Scientist: The target is a TPR domain-containing protein from Enterobacteriaceae: VFLCVGSYLLSPKWQAVRAEYQRQRDPLHQFASQQTPEAQLQALQDKIRANPQNSEQWALLGEYYLWQNDYSNSLLAYRQALQLRGENAELYAALATVLYYQASQHMTAQTRAMIDKALALDSNEITALMLLASDAFMQANYAQAIELRQKVM

The starting minibinder is: SFFSLLPGLSRKEQSVVLSARFFINPPPGSSPEYADFVIFFVEAKVKRILRASDDDDDDDDDALRLRSALSRVKKLIREAARR

Backbone model:
């Protein structure tokens, strides 16, 4: 219930709301349960509109869409984060993860290309190694899965 | 909400959460052996983040939150594998 109050604290008018809350200590319990996931998305979008060069906010939007299984919008948001930050192993690994989910958790050439880019930038990027090892395990290529596991030990 | 897991985390910590979410829904036909294999990688990622944070000033609360998230993710991965 009070978890929805956090998005309210982002409002420029929060000081006025806080003063009213202190006078009416029970009223916020009545409103907090009505916050929806759409309001959380709107708040994130508003923060991006206020500062569109913040790569981390675009990455958060990408993760929001991934959680909603909206892979197309997730890719768009993560690609924007990448363009703002430049070559980045963690963002390439995030793109690979979304592509893997979009393909019903199968390794595609598109997914592999993103993994390769991540590993070219950081040969120890664990998310990229996890994707390779998971695919190797599912294909019963246990020698490769063990080799990849040993690389992160 | 899932956003409560993200605020205040560094890029690397966010990457761990993203990776863990991927393995909460393992591929069809996965097994307990696959789940244990995946958990090793998630633990390795968390361990590297925590080791790197020894160089940072202030993250005892971050470390506790990350370990709590890891524990929840491991439980969900094992539960999904039993299906």
């Amino acid at each position: 219930v009070f978890l929805c109050v956090g998005s309210y604290l982002l409002s420029p008018k929060w000081q006025a709301v806080r003063a009213e809350y202190q006078r009416q200590r029970d009223p916020l319990h009545q409103f907090a349960s009505q916050q929806t996931p759409e309001a959380q998305l709107q708040a994130l979008q508003d923060k991006i509109r206020a500062n569109p060069q913040n790569s981390e906010q675009w990455a958060l939007l990408g993760e929001y869409y991934l959680w909603q299984n909206d892979y197309s919008n997730s890719l768009l948001a993560y690609r924007q984060a990448l363009q703002l930050r430049g070559e980045n192993a963690e963002l390439y690994a995030a793109l690979a993860t979304v592509l893997y989910y979009q393909a019903s958790q199968h390794m595609t050439a598109q997914t592999r290309a993103m993994i390769d880019k991540a590993l070219a930038l950081d040969s120890n990027e664990i998310t990229a190694l996890m994707l390779l090892a998971s695919d190797a395990f599912m294909q019963a290529n246990y020698a490769q899965a063990i080799e990849l596991r040993q690389k992160v030990m | 909400s899932f956003f409560s897991l993200l605020p205040g985390l560094s890029r690397k910590e966010q990457s761990v959460v993203l990776s863990a979410r991927f393995f909460i829904n393992p591929p069809p036909g996965s097994s307990p052996e696959y789940a244990d294999f995946v958990i090793f990688f998630v633990e390795a990622k968390v361990k590297r983040i925590l080791r790197a944070s020894d160089d940072d000033d202030d993250d005892d609360d971050d470390a506790l939150r990350l370990r709590s998230a890891l524990s929840r993710v491991k439980k969900l991965i094992r539960e999904a594998a039993r299906r």

All structures and binding outcomes here are computed predictions, with no measurements behind them.

The first trial is F41Q. The binder's F41, in helix 2, packs against the target's M130, A133, L148, R149 and V152. Is the variant predicted to bind better?

Colleague: No, far worse. No reliable bound arrangement emerges, probably because a polar amide poorly replaces a ring in this largely hydrophobic patch.

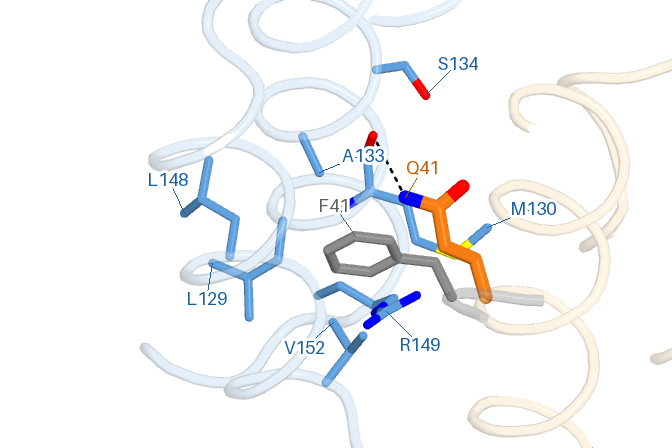
F41Q near the target's M130, A133 and V152, with the old side chain gray, the new one orange and target residues blue. Throughout, dashed lines are the polar contacts of just the one model drawn; the text follows the consensus of the predictions, so the two can differ.

Scientist: Also in helix 2, A44 rests against the target's V152. Is A44W expected to hold on more tightly?

Colleague: Seemingly not; its predicted grip loosens, and the binder's placement becomes uncertain. Tryptophan may be too bulky here.

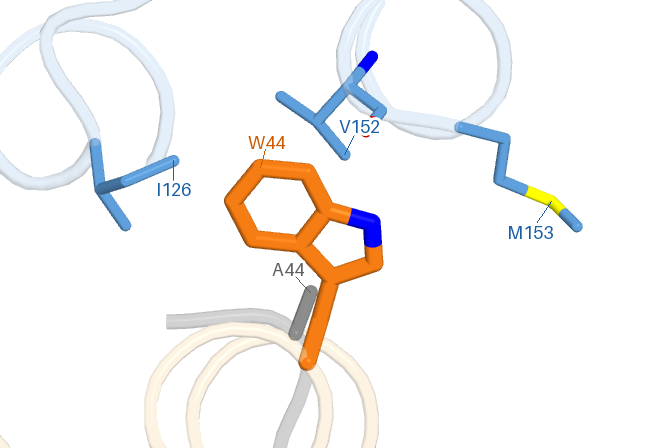
A44W beside the target's I126, V152 and M153.

Scientist: Take F23L with F41Y. F23, in helix 1, touches the target's M130, and F41 fills that hydrophobic patch. What happens to binding strength?

Colleague: Predicted strength is about the same. L23 has no lasting contact, while Y41 packs against the target's I126, L129, M130, A133 and V152 and hydrogen-bonds to its R149 backbone. Keeping a ring plausibly preserves what glutamine could not.

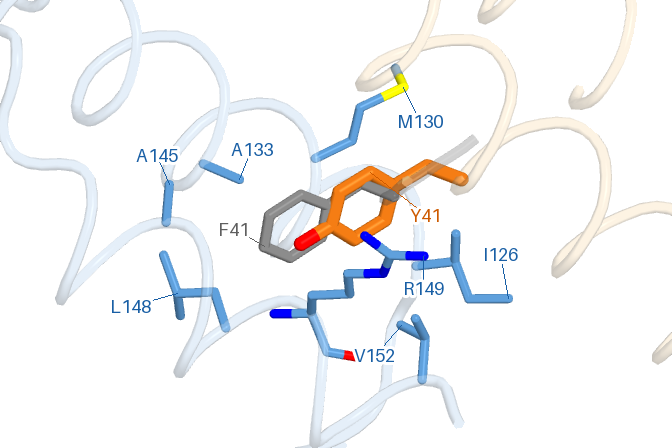
F41Y among the target's I126, M130, R149 and V152.

Scientist: Now F23Y with R48Q. F23 meets the target's M130, while R48, in helix 2, touches the target's I126 and hydrogen-bonds to its N124 backbone. Does the modelled complex tighten or loosen?

Colleague: Neither, appreciably. The binder shifts, Y23 finds no stable contact, and Q48 keeps only I126. The lost contacts appear dispensable in this combination.

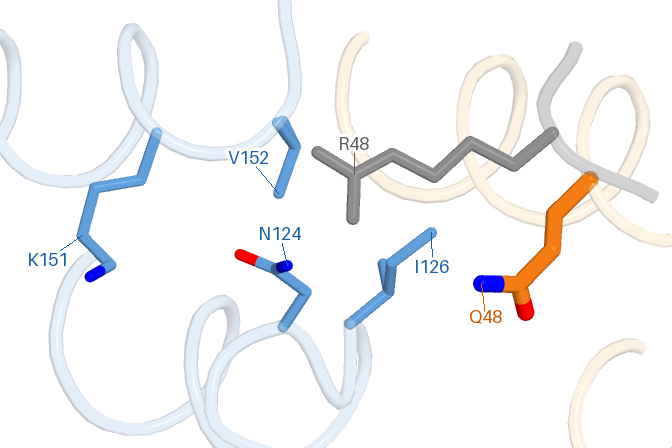
R48Q near the target's N124 and I126.

Scientist: In helix 1, F22 lies against the target's Y100, Y101 and L131, with a backbone hydrogen bond to Y101. Is F22M predicted to be the better binder?

Colleague: Yes, far better, and it becomes the parent. M22 keeps that bond and the packing with Y101 and L131, trading Y100 for M130. The binder's P26 gains a backbone hydrogen bond to the target's Q105. A flexible hydrophobic chain may fit here more easily than a rigid ring.

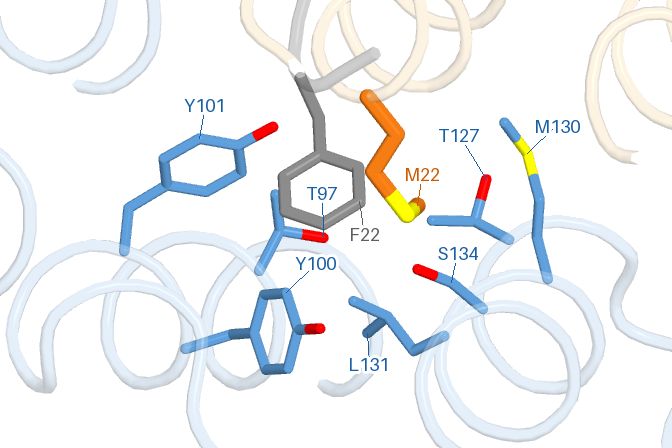
F22M among the target's Y100, Y101, M130 and L131.

Scientist: Q14, in helix 1, touches the target's L60. Does Q14R grip more tightly in the model?

Colleague: Seemingly not; the predicted grip loosens. R14 keeps L60 and forms salt bridges with the target's E56 and E63, but the binder's L18 loses its packing against A94 and T97 and a backbone hydrogen bond to E63. Those losses may outweigh the charge pairing in this parent.

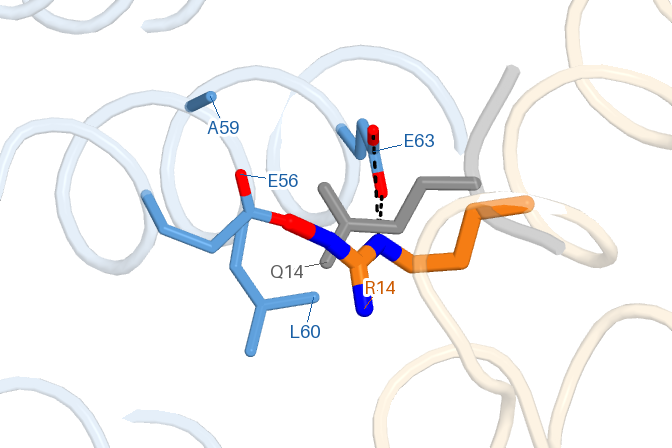
Q14R beside the target's E56, L60 and E63.

Scientist: What about R11K with E33F? R11, in helix 1, forms salt bridges with the target's E56 and E90, near its positive R85. E33, in helix 2, grazes the target's F137.

Colleague: Predicted binding strength falls sharply. The binder shifts, and K11 loses the bridges while staying near R85. F33 still only grazes F137. Lysine may lack arginine's reach, though either change could be responsible.

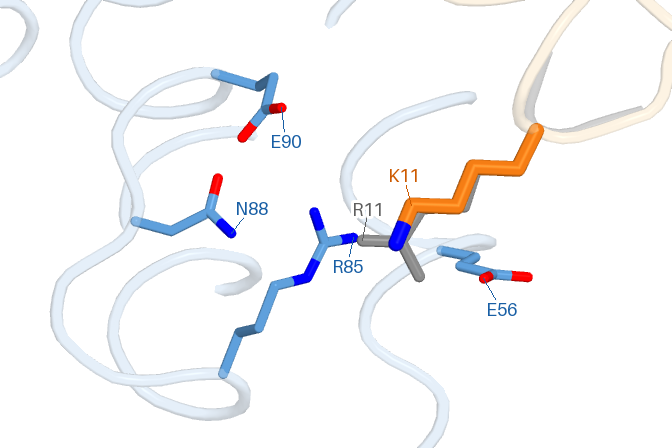
R11K near the target's E56, R85 and E90.

Scientist: D61, in helix 3, has no consistent contact with the target. Does D61E tighten or loosen the modelled complex?

Colleague: It loosens it. E61 makes no lasting contact either, but the binder shifts and its V17 leaves the target's W67. The contacts don't explain how this distant change acts.

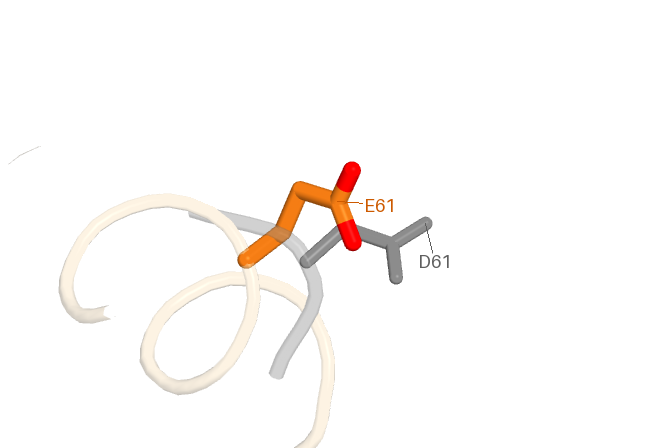
D61E, with no target residue close enough to be drawn.

Scientist: S19, in helix 1, hydrogen-bonds to the target's T127. Is S19F predicted to bind better?

Colleague: Yes, and it becomes the parent. The binder resettles, with F19 against the target's I126, T127 and M130, and its own V17 reaching the target's F31. Covering this mostly nonpolar surface is probably worth more than the hydrogen bond.

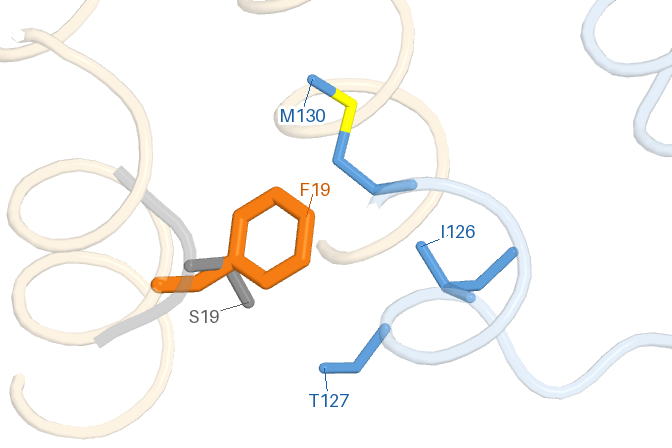
S19F by the target's I126, T127 and M130, with the old binder laid onto the new pose.

Scientist: With F19 covering those residues, is F19A expected to hold on more tightly?

Colleague: Seemingly not; its predicted grip is far looser. A19 only brushes the target's T127 and M130, and the binder moves. Together with serine, this suggests that a small side chain leaves the site underfilled.

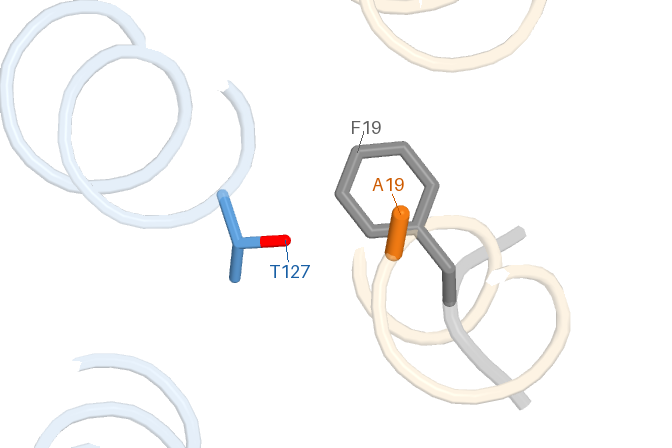
F19A by the target's T127, with the old binder laid onto the new pose.

Scientist: Consider S31H with E33A. S31, in the loop before helix 2, touches the target's Y142, and E33 skims its F137. How does binding strength respond?

Colleague: It is predicted to increase, and both changes enter the parent. H31 packs against F137 as well as Y142, while A33 remains marginal. Histidine's ring may suit these aromatic neighbours, but removing glutamate's charge could also matter.

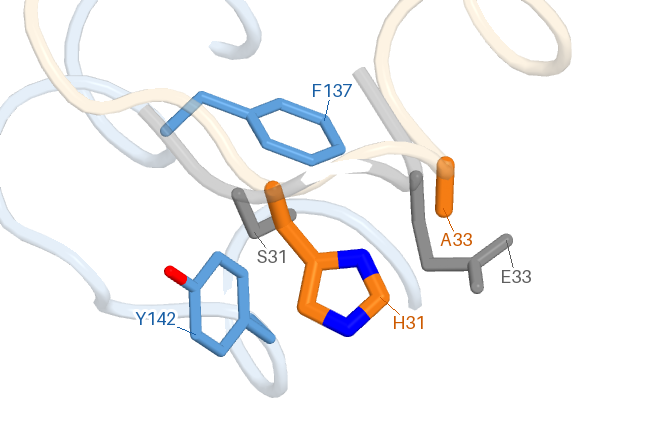
S31H and E33A near the target's F137 and Y142.

Scientist: And S30N with K45Y? S30, in the same loop, brushes the target's F137, and K45, in helix 2, lies against its I126. Tighter or looser in the model?

Colleague: Much looser. N30 has no stable contact. Y45 still touches I126, but the binder's F41 loses it. Tyrosine might crowd that spot, although the two changes cannot be separated.

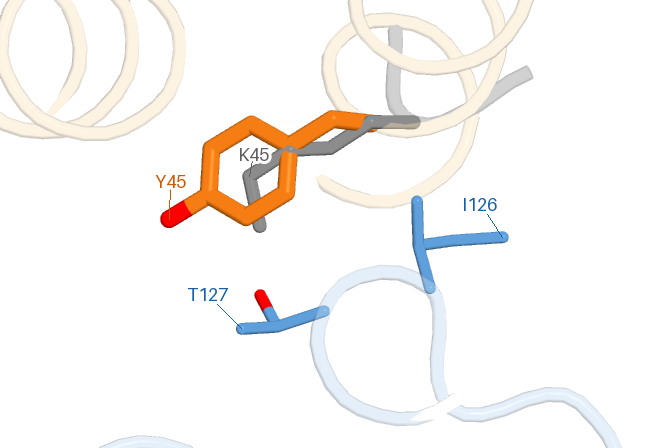
K45Y beside the target's I126 and T127.

Scientist: The binder's loop residue P27 rests on the target's M138. Is P27Y the better binder by prediction?

Colleague: No, it is predicted worse. Y27 still meets M138, but the binder shifts and its F41 leaves the target's I126. Proline's rigidity may help shape the loop.

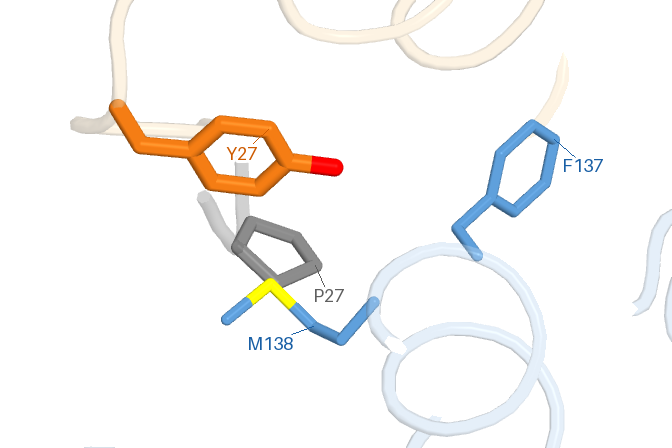
P27Y near the target's F137 and M138, with the old binder laid onto the new pose.

Scientist: Take F37L with A44K, both in helix 2. F37 contacts the target's F137, A145, I146 and R149, while A44 only grazes its I126 and V152. Is a firmer hold expected?

Colleague: Seemingly not; the modelled hold weakens. The binder shifts, L37 trades A145 and I146 for M130 and A133, and K44 presses against I126 and V152. Losing the ring could hurt, as could enlarging position 44, which would agree with A44W.

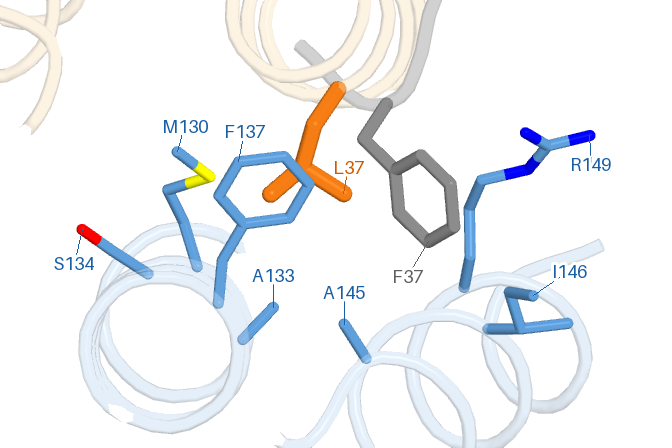
F37L among the target's M130, A133, F137, A145, I146 and R149.

Scientist: Now R11L with V73E. In this parent, R11 forms salt bridges with the target's E56 and E63 and touches its L60. V73, in helix 3, meets the target's F31. What is the effect on binding strength?

Colleague: A large predicted decrease. The binder shifts, L11 retains only L60, and E73 loses F31. Leucine cannot pair with glutamates, and a charge suits an aromatic face poorly, so both changes may contribute.

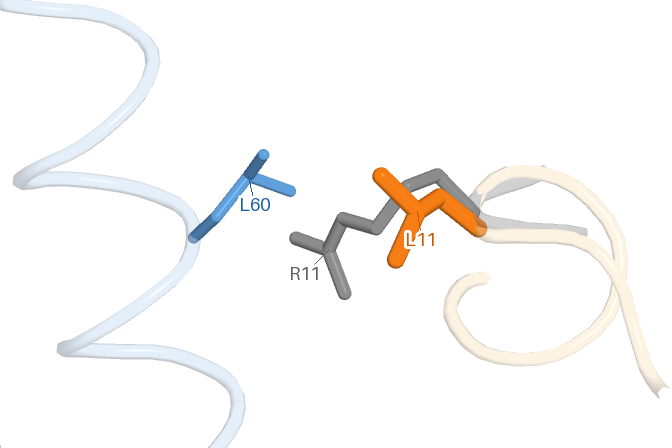
R11L beside the target's L60, with the old binder laid onto the new pose.

Scientist: What about Q14R with R21K, both in helix 1? Q14 now skims the target's L60 and E63. R21 packs against the target's L28 and W67 and hydrogen-bonds to its N69 and W67 backbone. Does the modelled complex tighten or loosen?

Colleague: Neither; it is essentially unchanged, so the parent stays. R14 forms a salt bridge with E63, and K21 keeps everything but the backbone bond. Gain and loss may cancel, or both may matter little.

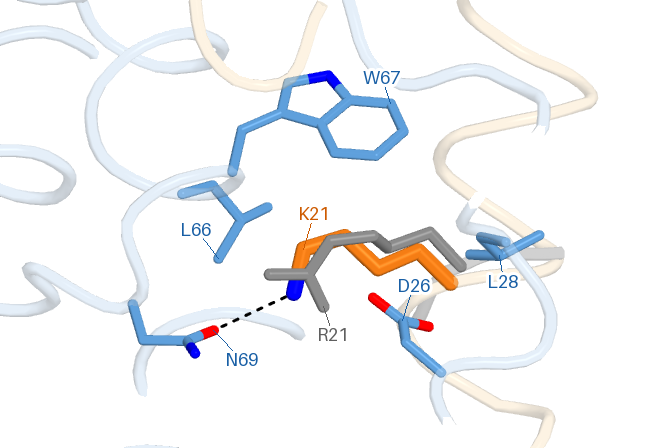
R21K near the target's L28, W67 and N69.

Scientist: Which design is best overall?

Colleague: The one carrying F22M, S19F, S31H and E33A, predicted to bind far better than the start: SFFSLLPGLSRKEQSVVLFARMFINPPPGSHPAYADFVIFFVEAKVKRILRASDDDDDDDDDALRLRSALSRVKKLIREAARR

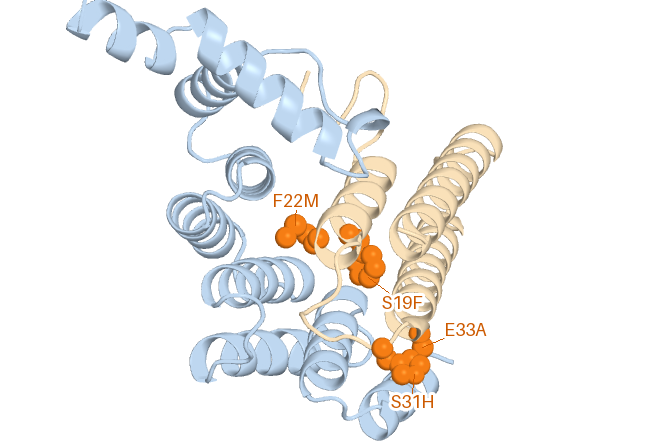
The final complex, with the target pale blue, the binder pale orange and side chains that differ from the start as orange spheres.

Scientist: What does this target want from a binder?

Colleague: The predictions chiefly favor well-fitted hydrophobic packing. In the binder's helix 1, that means a large nonpolar group such as F19 over the target's I126, T127 and M130, and flexible M22 against its Y101. In helix 2, they favor a ring at 41, facing the target's M130 and V152, and a small residue at 44. The binder's loop does better with P27 than tyrosine.

Support from paired changes is less certain, but on the binder it favors H31 with A33, aromatic F37, nonpolar V73, and R11 facing the target's glutamates.

The predictions argue against glutamine at 41, small residues at 19 and bulk at 44. They also caution against counting on added salt bridges, since R14 forms them without improving either design.